# Designing a nanobody against a Bacteriovoracales endonuclease

The target endonuclease: MNWYVYVILTTKGKLYTGISTDPERRFVEHLCDSKKGAKYFRTDSPVMIVHLEEFETMSEALKREIAIKKWPASKKRGLIPPEIN

The starting nanobody (VHH): QVQLVESGGGLVQAGGSLRLSCAASGFTVGSSSLWWYRQAPGKEREWVAAISSSSDRTWYADSVKGRFTISRDNAKNTVYLQMNSLKPEDTAVYYCNVLLYGRGEPSQHYWGQGTQVTVSA

Here is the predicted structure of the unmutated complex.
Amino acid sequence: MNWYVYVILTTKGKLYTGISTDPERRFVEHLCDSKKGAKYFRTDSPVMIVHLEEFETMSEALKREIAIKKWPASKKRGLIPPEIN
Amino acid sequence: QVQLVESGGGLVQAGGSLRLSCAASGFTVGSSSLWWYRQAPGKEREWVAAISSSSDRTWYADSVKGRFTISRDNAKNTVYLQMNSLKPEDTAVYYCNVLLYGRGEPSQHYWGQGTQVTVSA
């Protein structure tokens, strides 16, 4: 079972980082299910997954998530496809 | 070279049906998750439906649930969006999208050029 780090672009133009074994399901939960989705998305809706990385273990994915969350905003903006930004 | 080409859009009356196609080349649709988005004039692009890479699990935005069906034909390397009971608010350019990734590789989005769907009252 693989783990993924994902980054979601939001309606307010923010970049949300998380991990999951099923990023498609997680995106839908964030968009459509206020009980299962992260609290952040109650006031800012997901638009698109802009970044995915695959790992064999949860520990690797968590480590990468922490690293991405520390990136400066300019580096994170580089993840947004030119067609959208 | 990865390419997505949408087709099947057009003008249809409310209550009607259309079937959109997304023909893929440069990758296998059966091994990737494919997404449909739409963009109405003056609005941001919004997610409509998705089909998973391996299990044929499907997900839909609340606004289209029960009316739209996403499906995949691996022999034709094509993903479809069957749109029934169309409403004027479904009027938009429809885009298909794939996010390709691998271990140690940065992910990359690919988009088609879109197909126009216009639903008249």

The site spans the target's helical face from E24 to L31, its strand residues V47 to E54, and the region around P81 and I84. Numbering runs sequentially along each chain, with no antibody scheme, and residues belong to the binder unless marked as the target's. All structures here are computed, so every effect on binding is a prediction rather than a measurement.

## CDR1 and CDR2 around target E24

Problem 1. Would S33E be a gain or a loss for binding?

Solution. A large predicted loss. In CDR1, S33 packs against target E24 and hydrogen-bonds to it. With glutamate, the model finds no reliable pose, probably because two negative charges now meet.

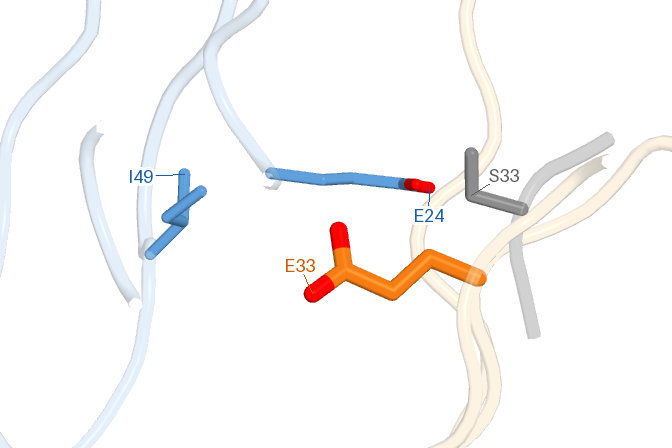
S33E with target E24 and I49, the old side chain in gray, the new one in orange and target residues in blue. Only one of the repeated predictions is pictured each time, with dashes for its possible hydrogen bonds; the text counts only contacts that most of the models share.

Problem 2. Is W35N enhancing, neutral or detrimental to affinity?

Solution. Detrimental, by prediction. The CDR1 tryptophan rests on target E24, F27 and I49, while asparagine makes no lasting contact. A small polar side chain likely leaves this largely nonpolar patch uncovered.

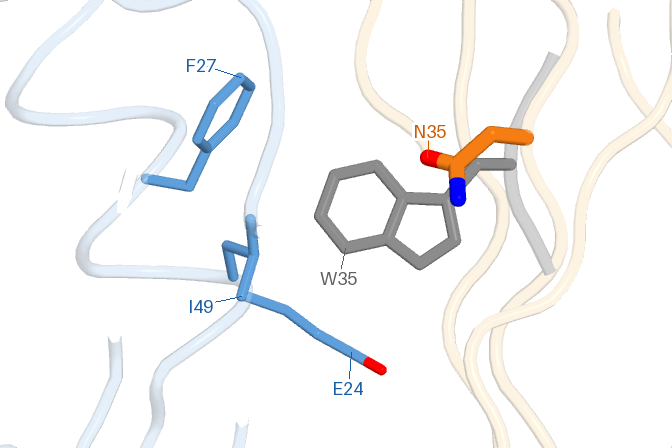
W35N with target E24, F27 and I49.

Problem 3. Does S53R give better affinity than the best design so far?

Solution. Yes, better predicted affinity, and the change is kept. The CDR2 serine has no regular partner, but arginine reaches target Y4 and P23 and forms a salt bridge with target E24. This added reach and complementary charge apparently outweigh R57 coming near the like-charged target R25.

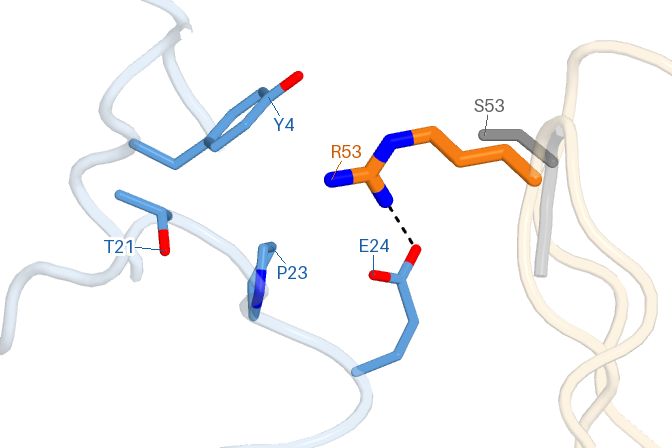
S53R with target Y4, T21, P23 and E24.

Problem 4. Would S33N be a gain or a loss?

Solution. A large modelled loss. Asparagine keeps serine's hydrogen bond and packing with target E24. However, W35 comes off target F27 and I49, and R53 trades its salt bridge for a hydrogen bond to target Y4. Position 33 seems too tight for even modest extra bulk.

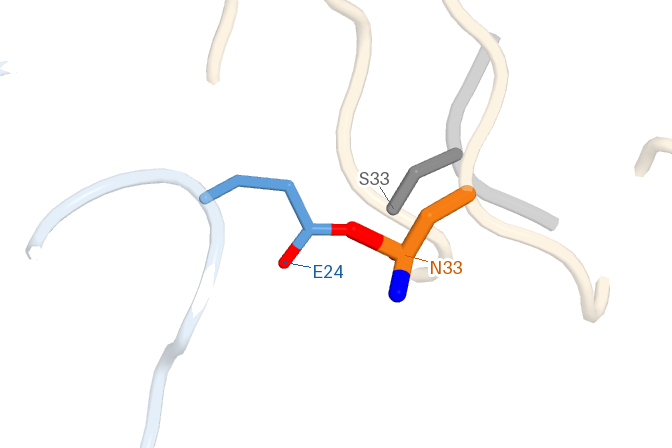
S33N with target E24.

## CDR3 and the target's strands

Problem 5. How would you classify the effect of H109N on affinity?

Solution. Enhancing in the model, so it is carried forward. Like histidine, this CDR3 asparagine touches target M48 and P81 and hydrogen-bonds to the backbone of target I49, though it gives up target V50. R57 also leaves target R25. The smaller amide may fit the strand edge more easily, but the contacts do not settle why.

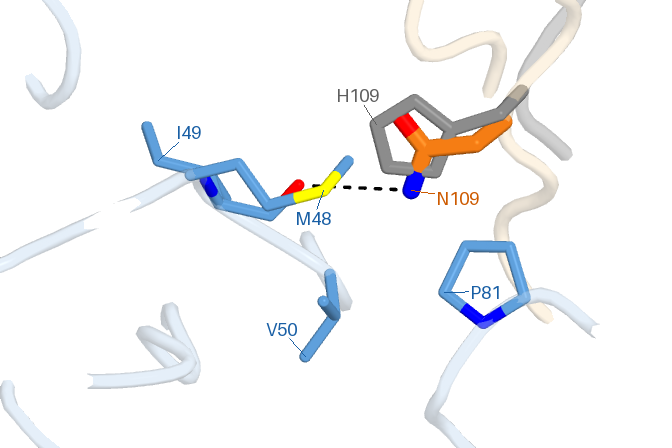
H109N with target M48, I49, V50 and P81.

Problem 6. Does R53S/D56G/R103I/E105R improve on the best design so far?

Solution. No, poorer predicted affinity. Position 53 loses its salt bridge to target E24, and position 56 stays out of contact. R103, now paired with target E54, gives way to an isoleucine that packs on target E54 and E56 and makes a backbone hydrogen bond to the former. R105 only grazes target L52, and R57 loses its salt bridge to target D22. Undoing S53R plausibly contributes, but no change is isolated.

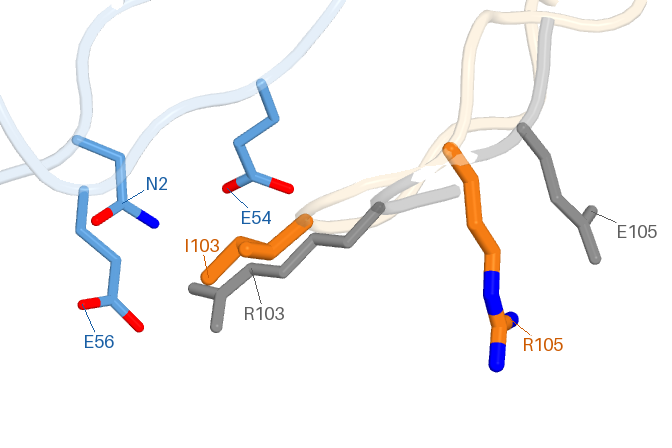
R103I and E105R with target N2, E54 and E56.

Problem 7. Would S33Y/R53L/Y101F/N109F be a gain or a loss?

Solution. A large computed loss. Y33 lies against target P23, E24 and L52 without serine's hydrogen bond, and W35 slips off target F27. L53 cannot form the salt bridge to target E24. F101 keeps tyrosine's contacts, while F109 gains target V50 but drops the bond to the target's I49 backbone. Several polar links are traded for bulk, and the blame cannot be divided.

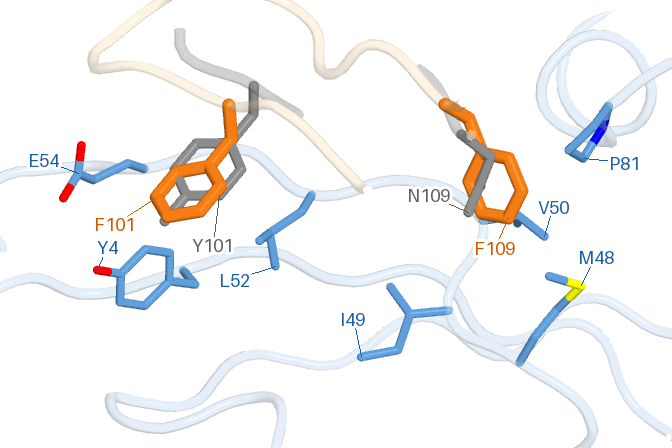
N109F and Y101F with target Y4, M48, I49, V50, L52, E54 and P81.

Problem 8. Is Y101R enhancing, neutral or detrimental?

Solution. Detrimental to predicted affinity. The CDR3 tyrosine packs against target Y4, L52 and E54, whereas arginine merely brushes target L52, E53 and E54. L99 and S107 also lose target L52, and S107 its hydrogen bond to target H51. Despite the nearby acids, a flat ring appears to support this loop better than a positive charge.

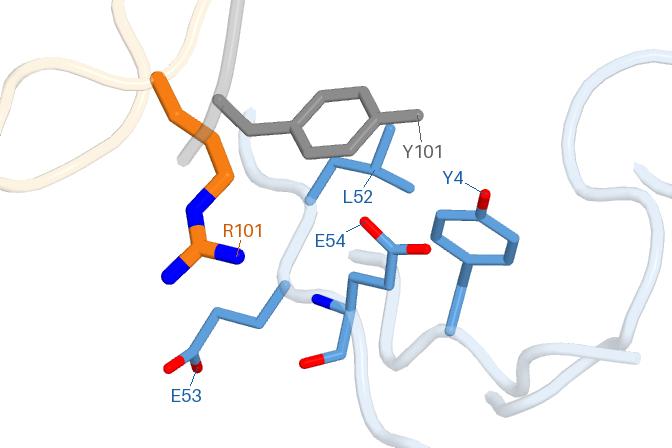
Y101R with target Y4, L52, E53 and E54.

Problem 9. Does R53L/R57P/R103K/S107R bind better than the best design so far?

Solution. No, it is expected to bind far worse, and no dependable complex emerges. The three replaced arginines form salt bridges to target E24, D22 and E54 respectively, and only lysine retains the charge. S107 hydrogen-bonds to target H51 and the target's L52 backbone, where arginine may not fit. Any of these could matter.

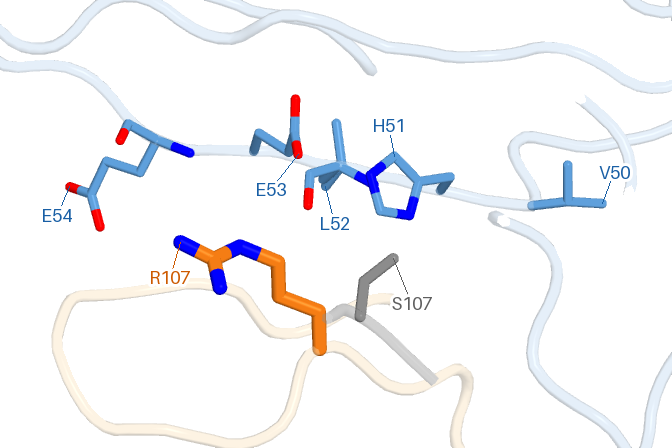
S107R with target V50, H51, L52, E53 and E54.

Problem 10. Would W35A/R103G/S107I/N109Y be a gain or a loss?

Solution. A large predicted loss, with the binder's placement left uncertain. Alanine removes the ring covering target F27 and I49, and glycine removes the salt bridge to target E54. Bulkier residues replace S107 and N109, which both hydrogen-bond to the target's backbone. Trial 2 makes W35A a suspect, though not necessarily the only one.

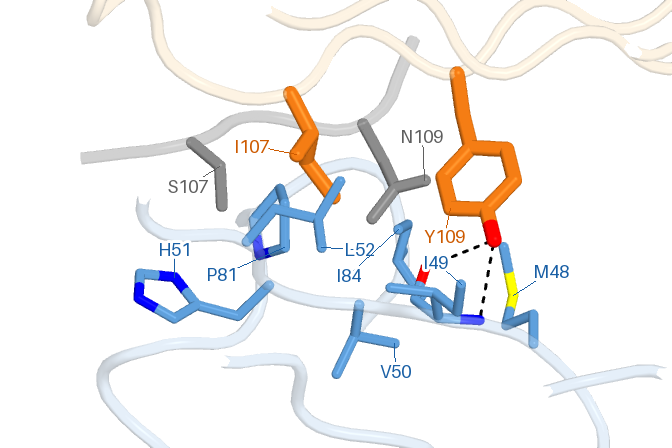
N109Y and S107I with target M48, I49, V50, H51, L52, P81 and I84.

## Across the CDR loops

Problem 11. How would you classify S54G?

Solution. Neutral in the model, and S54 stays. Neither serine nor glycine engages the target from this CDR2 position, so the hydroxyl seems dispensable.

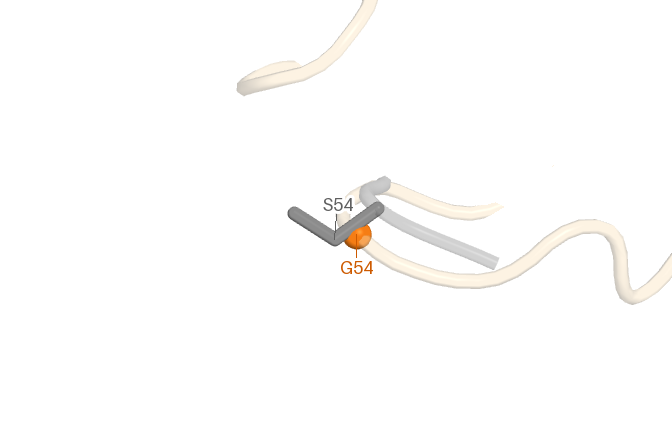
S54G, with no target residue near enough to draw.

Problem 12. Does Q108T give better affinity than the best design so far?

Solution. No, about equal predicted affinity, and Q108 stays. Although it lies between two CDR3 residues that bind the target's strand, neither side chain makes steady contact. R57 again approaches target R25, with no evident cost.

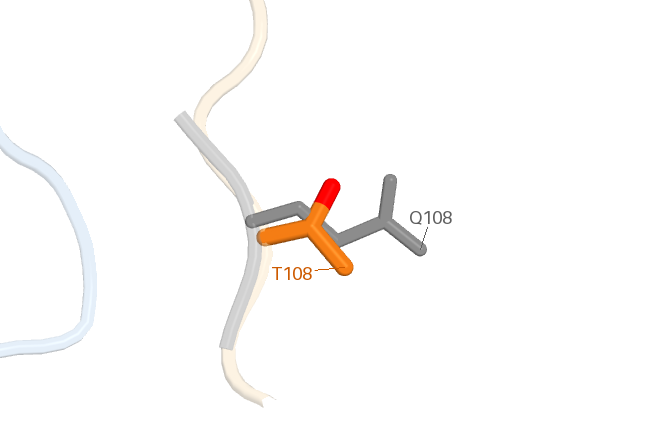
Q108T, with no target residue near enough to draw.

Problem 13. Would R53F/N97H/L99F/R103D be a gain or a loss?

Solution. A large computed loss, with no trustworthy pose. N97 skims target M48 and L99 nestles against target I49, H51 and L52, so rings may crowd these spots. Both arginines lose their charge pairing, and D103 would bring an acid toward target E54. The individual effects remain unknown.

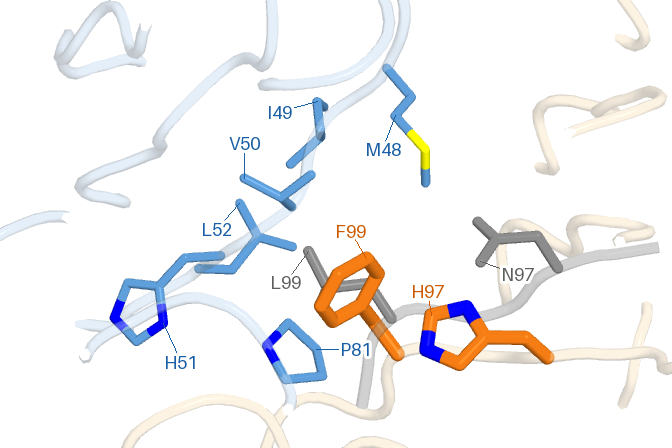
L99F and N97H with target M48, I49, V50, H51, L52 and P81.

Problem 14. Is Y101F enhancing, neutral or detrimental?

Solution. Neutral, by prediction, so Y101 remains. Phenylalanine covers the same target Y4, L52 and E54. Together with trial 8, this suggests that the ring matters and the hydroxyl does not. It also makes Y101F an unlikely cause of the loss in trial 7.

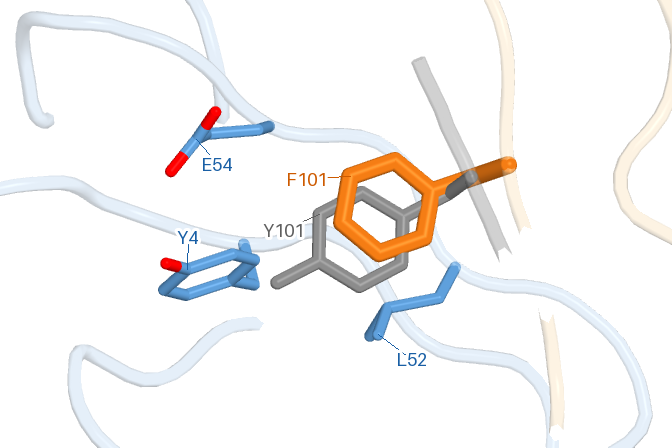
Y101F with target Y4, L52 and E54.

Problem 15. Does S32Y/L34M/R103I/E105R improve on the best design so far?

Solution. Yes, better predicted affinity, and all four are kept. Positions 32 and 34 in CDR1 make no steady contact before or after. I103 replaces the salt bridge to target E54 with packing on target E54 and E56, and R105 lightly touches target L52 and E53. S107 gains a backbone-to-backbone hydrogen bond with target L52 but loses its bond to target H51. Y37 loses a hydrogen bond to the target's V47 backbone, and R53 shifts from target E24 to target Y4.

Closer backbone pairing may help, but trial 6 shares that bond and both CDR3 changes and still fares worse. The accompanying changes evidently matter, and none earns the credit alone.

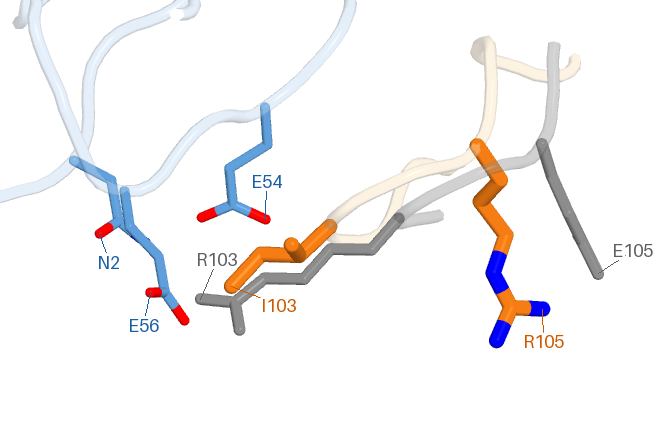
R103I and E105R with target N2, E54 and E56.

Problem 16. Would R53A/L99D/G102D/G104F be a gain or a loss?

Solution. A large predicted loss, and the model cannot place the binder with confidence. Alanine cannot supply R53's hydrogen bond to target Y4, and D99 puts a charge where leucine packs on target V50, H51 and L52. Both glycines sit just beside target E54, where an acid could be repelled and a ring could clash. These explanations cannot be separated.

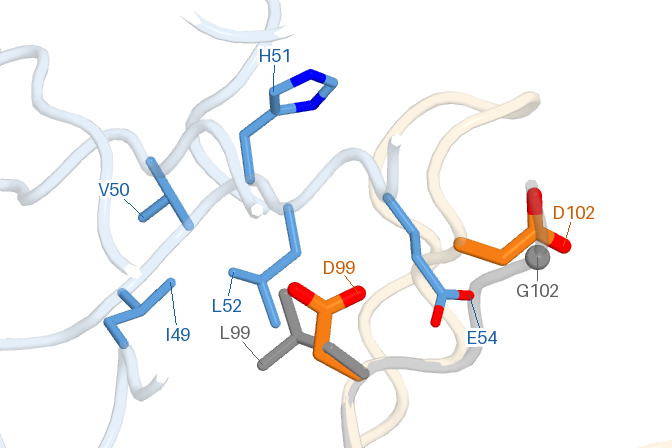
L99D and G102D laid onto the earlier design's pose, with target I49, V50, H51, L52 and E54.

## What the target wants

The best design overall comes from trial 15 and carries S32Y/L34M/S53R/R103I/E105R/H109N. Its modelled interface is confident, and it is predicted to bind far better than the start.

Its sequence: QVQLVESGGGLVQAGGSLRLSCAASGFTVGSYSMWWYRQAPGKEREWVAAISRSSDRTWYADSVKGRFTISRDNAKNTVYLQMNSLKPEDTAVYYCNVLLYGIGRPSQNYWGQGTQVTVSA

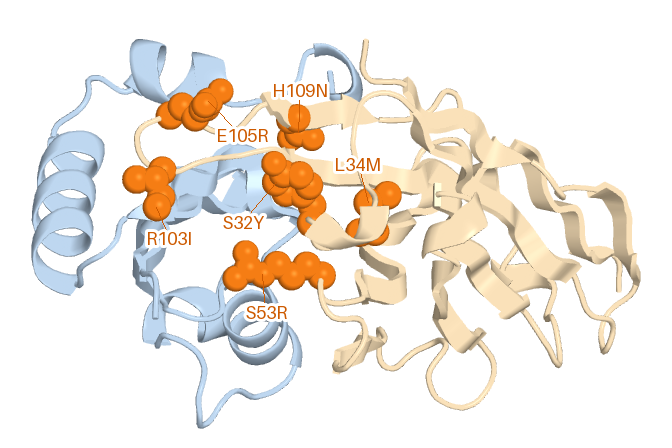
The final complex, with the target in pale blue, the binder in pale orange and side chains that differ from the start as orange spheres.

Around the target's helix, the predictions favor a small serine at 33 bonded to target E24, tryptophan at 35 over target F27 and I49, and arginine at 53 within reach of target E24 or Y4. W47 and W59 also cover this helix, while Y37, R45 and W111 gather around target M48 and I84, though none of these five is varied.

Along the target's strands, they favor an aromatic ring at 101 and asparagine over histidine at 109. The best design also keeps L99 and S107 against target L52 and R57 paired with target D22, all varied only in combination. I103 and R105 are likewise supported only as part of a group.

The predictions argue against acid or added bulk at 33, a small side chain at 35 and arginine at 101. Less certainly, they discourage crowding the strand edge or bringing acids toward target E54. The changes tried at 54 and 108 make little predicted difference.